# Antibody variants against an FeS cluster biogenesis protein

The target is an FeS cluster biogenesis domain-containing protein from Desulfovibrionales: MISLTEEARKELEAYFEGKEKTPIRVYLAPGGCSGPRLALALDEPGEDDETSEDNGLTLCINKELAEKVGAVTVGMTHMGFVVESEIPLPSGGNGGGCSSCCGGCGSSGGCH

The starting antibody Fv, with heavy (HC) and light (LC) chains each numbered sequentially: VH: QVQLVQSGAEVKKPGASVKVSCKASGYTFTSSYMNWVRQAPRQGLEWMGMIKPYKGTTRYAQKFKDRVTMTRDTSTSTVYMELSSLRSEDTAVYYCARIPFFGTIIDFDYWGQGTLVTVSS VL: DIVMTQTPLSLSVTPGQPASISCRSSESLLYNDGVSDLYWYLHKPGQPPQLLIYLASTRYSGVPDRFSGSGSGTDFTLKISRVEAEDVGVYYCMQGKGETPTFGGGTKVEIK

All structures and binding outcomes here are computed predictions, not measurements.

## Trial 1

What happens to binding if we go with HC S31A + HC T104V + HC I105G?

Result: Predicted binding improves greatly, and this variant becomes the incumbent, the design that edits build on.

HC Thr104 only grazes the target, whereas valine settles against target Ala39, Leu40, Phe81 and Val83. Exchanging a hydroxyl for a methyl plausibly suits these nonpolar strand residues. HC Gly105 gives up the isoleucine's packing, HC Ala31 trades a hydrogen bond to target Tyr15 for packing, and HC Gly103 loses its backbone hydrogen bond to target Leu40. No single replacement can take the credit.

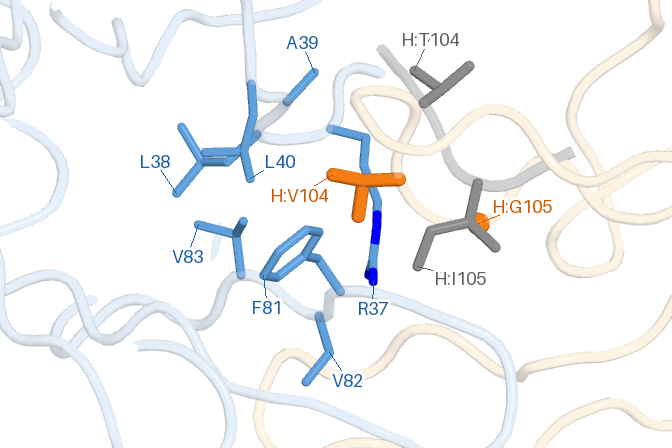
HC T104V + HC I105G by target Ala39, Leu40, Phe81 and Val83, with old side chains gray, new ones orange and target residues blue. Here and below, any dashes link polar atoms that lie close in one sampled model; a bond that most other predictions lack is treated as absent in the text.

## Trial 2

Does HC K55Y + HC R59Y + LC L55E compromise binding?

Result: Yes, severely, in the prediction. The incumbent stays.

In the incumbent, HC Lys55 rests on target Ala14, HC Arg59 hydrogen-bonds to the backbone of target His78, and LC Leu55 lies against target Arg37. Glutamate might seem a natural partner for that arginine, but the variant cannot be placed reliably, so the cause stays unclear.

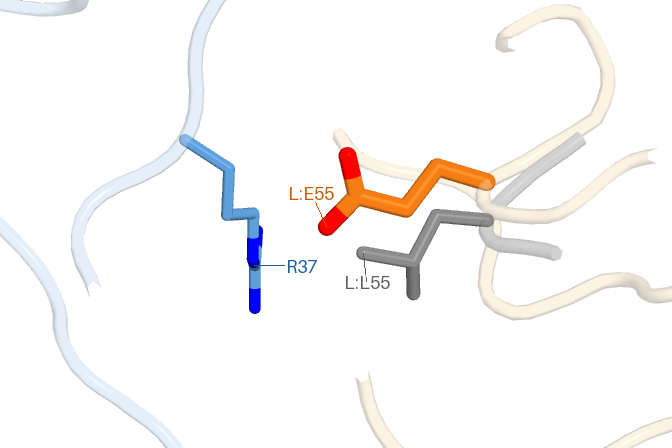
LC L55E near target Arg37, with the variant laid onto the earlier design's pose.

## Trial 3

What is the verdict on HC Y54V: tighter, looser or the same?

Result: Much looser, as modelled, so the tyrosine stays.

HC Tyr54, in CDR-H2, hydrogen-bonds to target Glu11 and leans on Ala14 and Tyr15 of the same helix. Valine has no hydroxyl and hardly reaches the helix, suggesting that this position needs length, a polar tip or both.

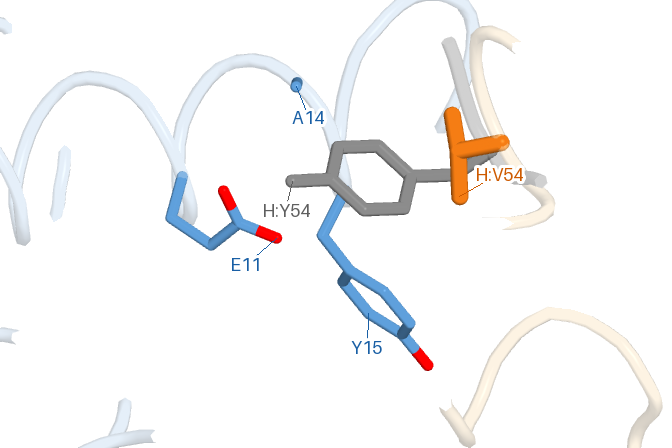
HC Y54V beside target Glu11, Ala14 and Tyr15.

## Trial 4

True or false: HC A31S + LC V35P + LC K97Q would cost the antibody some binding?

Result: True, and the predicted loss is large. None is kept.

HC Ser31 regains its hydrogen bond to target Tyr15, LC Pro35 still meets target Arg37, and LC Gln97 skims target His78 as lysine does. However, the antibody shifts, and HC Val104 leaves target Leu40 and Phe81. The edited residues' own contacts do not explain the loss.

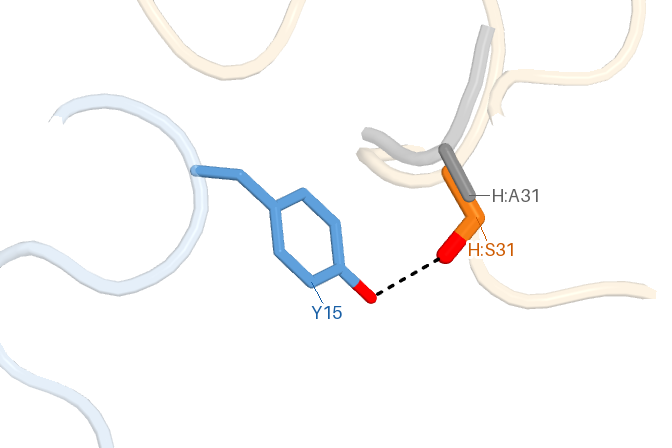
HC A31S next to target Tyr15.

## Trial 5

Is HC K52H + HC F102S + LC S57N something I'd regret ordering?

Result: Probably; computed binding gets far worse, and the incumbent holds.

HC Lys52's salt bridge to target Glu11 disappears, as does HC Phe102's packing against target Tyr15, Ile24 and Leu42. The antibody docks differently, with HC His52 hydrogen-bonding to target Tyr27, HC Ser102 making a backbone hydrogen bond to target Asn62, and LC Asn57 finding no lasting partner. Losing a charge pair and an aromatic anchor together may undo the original fit.

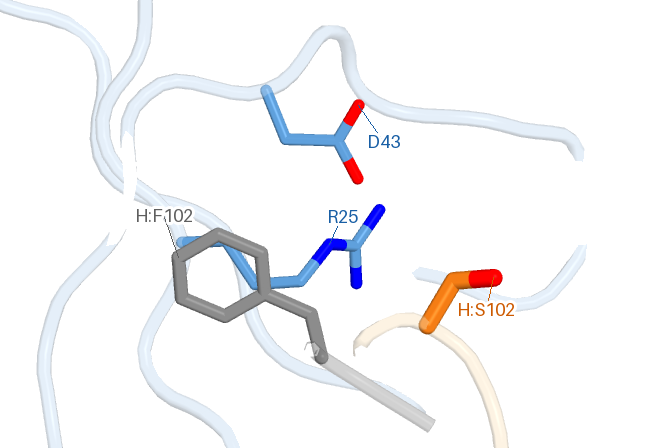
HC F102S with target Arg25 and Asp43, the old binder laid onto the new pose.

## Trial 6

What happens to binding with HC N35I + HC I99M + LC R59N?

Result: It is predicted to get much weaker, so all three are dropped.

HC Met99 touches target Met79 just as isoleucine does, while HC Ile35 and LC Asn59 make no consistent contact. The binder moves, and HC Val104 loses target Leu40, Phe81 and Val83. Altered shape around target Met79 could be responsible, though no replacement is tested alone.

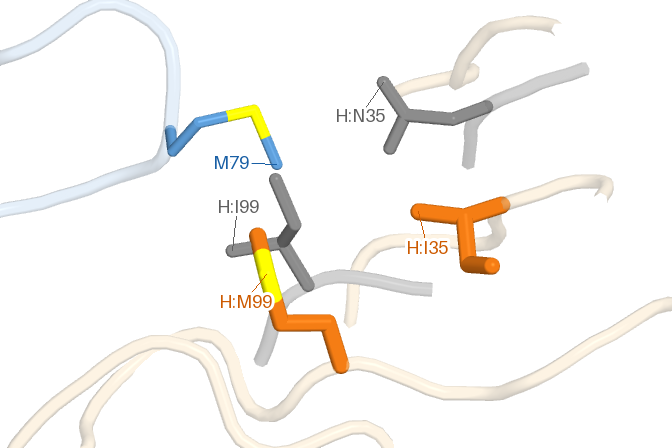
HC I99M + HC N35I around target Met79.

## Trial 7

Does LC S57D compromise binding?

Result: It doesn't; it strengthens predicted binding and joins the incumbent.

LC Ser57, in CDR-L2, only brushes target Ser34. Aspartate hydrogen-bonds to that residue's side chain and backbone and nestles against target Gly32 and Cys33. A carboxylate accepts hydrogen bonds well, which probably suits this glycine-rich loop. LC Thr58 gains a hydrogen bond to the backbone of target Gly32, and HC Gly103 recovers its bond to target Leu40, although HC Val104 loses packing.

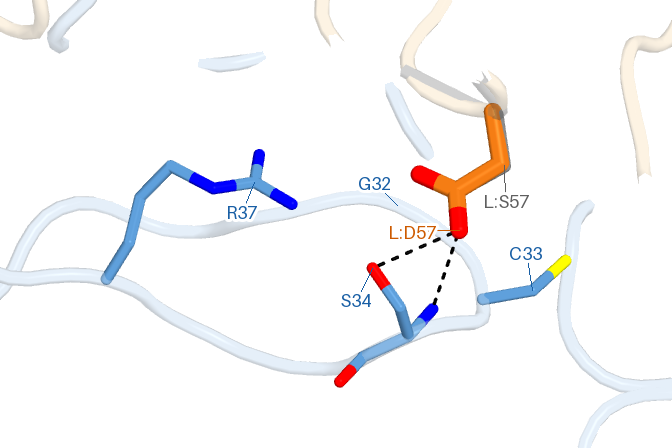
LC S57D with target Gly32, Cys33, Ser34 and Arg37, the old binder laid onto the new pose.

## Trial 8

Tighter, looser or the same with HC K52R + LC V35L + LC Y60N?

Result: Far looser, by prediction. The incumbent is unchanged.

HC Lys52 pairs with target Glu11, LC Val35 sits against target Arg37, and LC Tyr60 has no regular partner. Arginine and leucine preserve the chemistry but add bulk, so crowding is possible. Without a trustworthy model of the complex, that remains a guess.

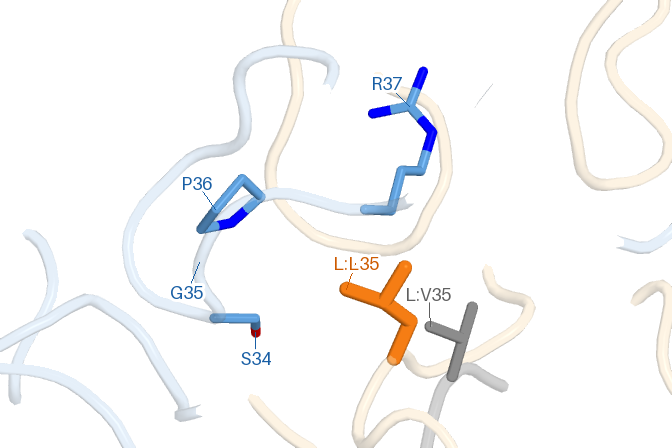
LC V35L near target Ser34, Gly35, Pro36 and Arg37.

## Trial 9

True or false: HC Y54G would cost some binding?

Result: True; modelled binding falls sharply, and the tyrosine is retained.

Glycine removes the hydrogen bond to target Glu11 and the packing against target Ala14 and Tyr15. The pose shifts, and HC Phe101 parts from target Leu12. Together with the valine variant, this suggests that small side chains cannot hold the helix from here.

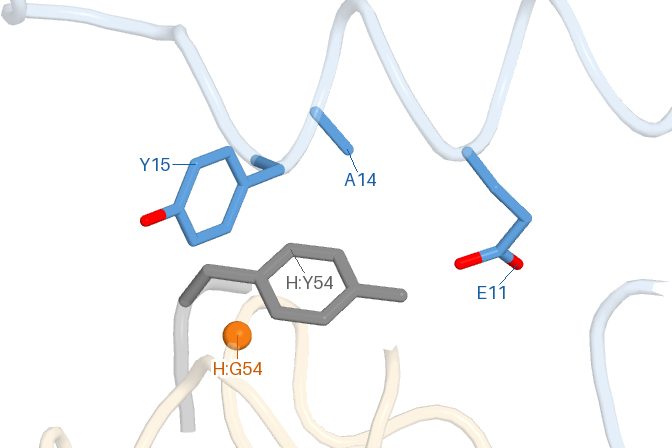
HC Y54G beside target Glu11, Ala14 and Tyr15.

## Trial 10

Would I regret ordering HC Y110F?

Result: Not really; expected binding is about the same. The incumbent keeps its tyrosine.

Neither ring at this CDR-H3 position engages the target steadily, so the hydroxyl probably contributes little.

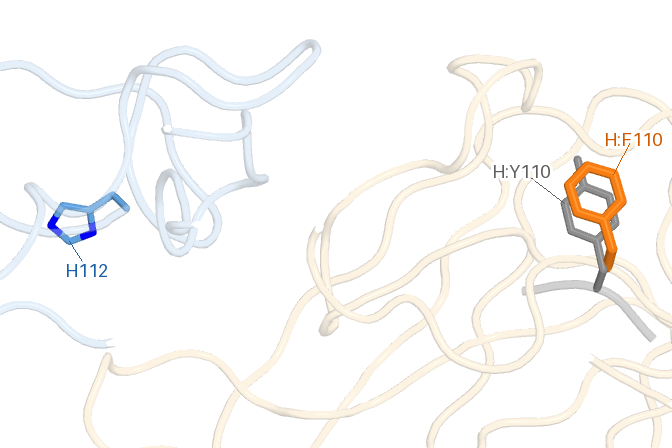
HC Y110F with target His112.

## Trial 11

What happens to binding if we choose HC T30Q?

Result: It improves in the prediction, giving a new incumbent.

HC Thr30, in CDR-H1, hydrogen-bonds to target Lys19, while the longer glutamine merely skims target Tyr15 and Lys19. Those contacts do not explain a gain, so the effect may be indirect. In CDR-H3, HC Val104 returns to target Leu40 and Val83, as HC Phe102 and HC Gly103 release that leucine.

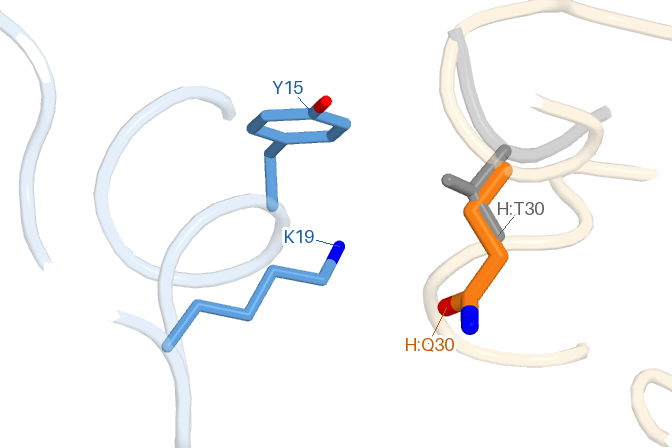
HC T30Q near target Tyr15 and Lys19.

## Trial 12

Does HC T28M + HC D107M + LC D57M compromise binding?

Result: Yes, computed binding is badly compromised. The incumbent stands.

The incumbent's LC Asp57 now also forms a salt bridge with target Arg37. Methionine keeps a backbone hydrogen bond with target Ser34 but cannot pair with a charge. Both HC positions have only marginal contact to begin with, making the lost carboxylate a plausible but unproven cause.

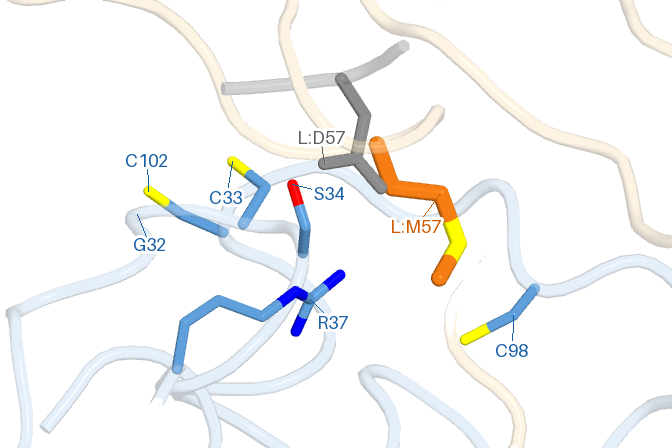
LC D57M among target Gly32, Cys33, Ser34 and Arg37.

## Trial 13

What is the verdict on HC I99S: tighter, looser or the same?

Result: Much looser in the model, so isoleucine remains.

HC Ile99 belongs to a hydrophobic cradle around target Met79. Small, polar serine loses that contact, and the binder shifts, separating HC Tyr33 from target Gly80 and HC Phe102 from target Ile24. The cradle seems to need nonpolar bulk, and the methionine variant in trial 6 hints that shape may matter too.

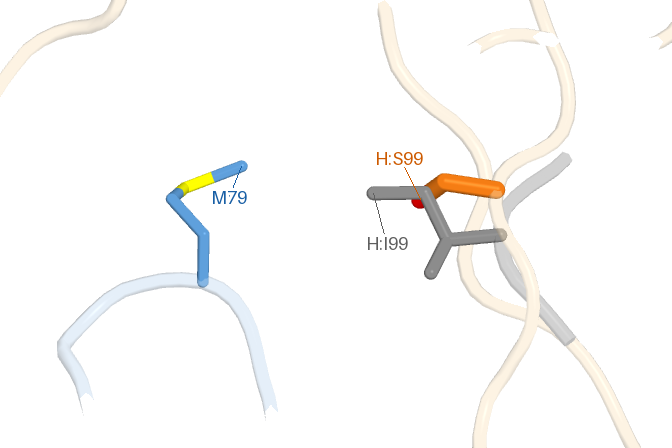
HC I99S next to target Met79.

## Trial 14

True or false: LC D33N + LC D57S + LC E99R would cost some binding?

Result: True, predicted binding drops, and the replacements are not kept.

LC Asn33 removes a negative charge close to target Glu84 and hydrogen-bonds to the backbone of target Val83, which looks helpful. LC Arg99 keeps contact with target His78. LC Ser57 retains the hydrogen bonds to target Ser34 but loses the salt bridge to target Arg37. That loss may outweigh the gains, though the effects cannot be separated.

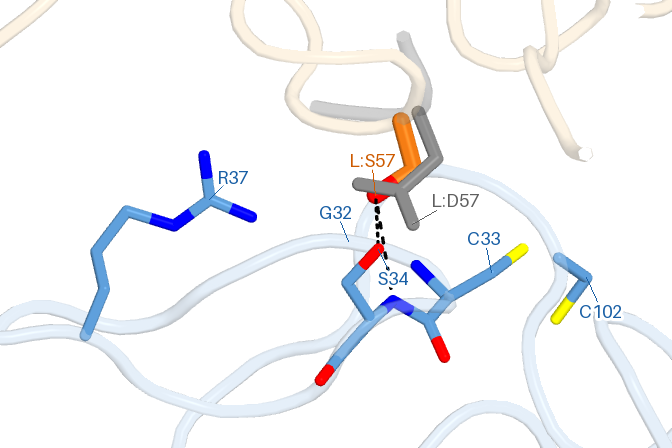
LC D57S among target Gly32, Cys33, Ser34 and Arg37.

## Trial 15

Is HC F102R an order I'd regret?

Result: Probably; binding is predicted to be far worse, and phenylalanine stays.

HC Phe102, in CDR-H3, fits against target Tyr15, Ile24 and Leu42. The arginine variant yields no dependable pose. Burying a charge in this hydrophobic patch is likely to be costly.

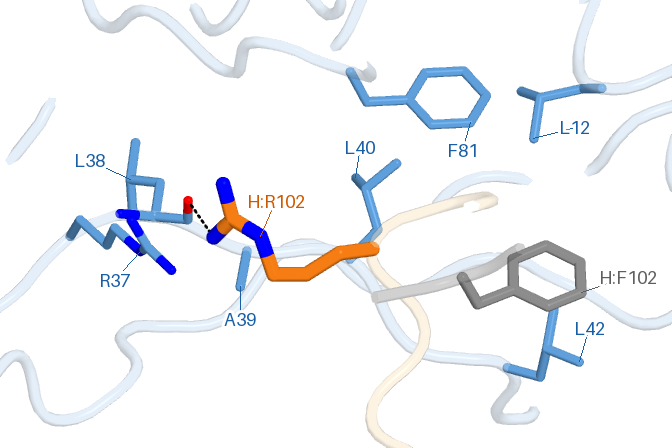
HC F102R near target Leu12, Leu40, Leu42 and Phe81.

## What this target wants

The best design carries HC T30Q + HC S31A + HC T104V + HC I105G + LC S57D. Its interface is confidently modelled, and its predicted binding is far better than the start's.

Its sequence is: VH: QVQLVQSGAEVKKPGASVKVSCKASGYTFQASYMNWVRQAPRQGLEWMGMIKPYKGTTRYAQKFKDRVTMTRDTSTSTVYMELSSLRSEDTAVYYCARIPFFGVGIDFDYWGQGTLVTVSS VL: DIVMTQTPLSLSVTPGQPASISCRSSESLLYNDGVSDLYWYLHKPGQPPQLLIYLADTRYSGVPDRFSGSGSGTDFTLKISRVEAEDVGVYYCMQGKGETPTFGGGTKVEIK

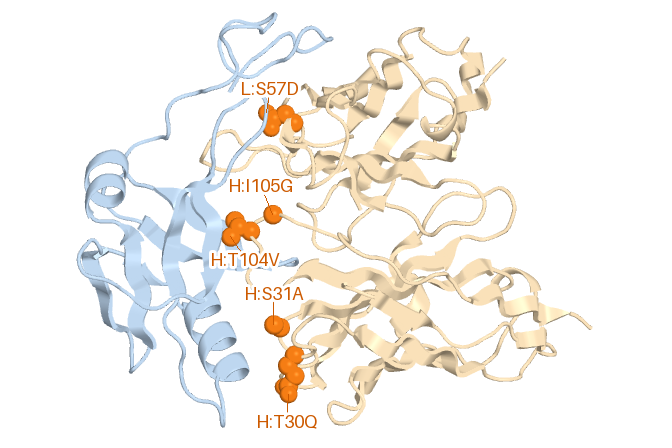
The final complex, with the target pale blue, the binder pale orange and side chains that differ from the start as orange spheres.

The predictions favor a hydrophobic center. Aromatic HC Phe101 and HC Phe102 cover target Tyr15 and its nonpolar neighbors, while compact HC Val104 meets the target's strands at Ala39, Leu40, Val82 and Val83. Target Met79 is cradled by HC Tyr33, HC Met50, HC Ile99, HC Phe108 and LC Pro101.

Around that center, they favor matched polar partners: positive HC Lys52 and the long, hydroxyl-tipped HC Tyr54 for target Glu11, and negative LC Asp57 for target Ser34 and Arg37. Glutamine is preferred to threonine at HC position 30, for unclear reasons.

They argue against shrinking HC Tyr54, putting a charge at HC position 102 or placing a small polar residue at HC position 99. Replacing HC Lys52 or LC Asp57 also looks risky, although those losses come from combined replacements.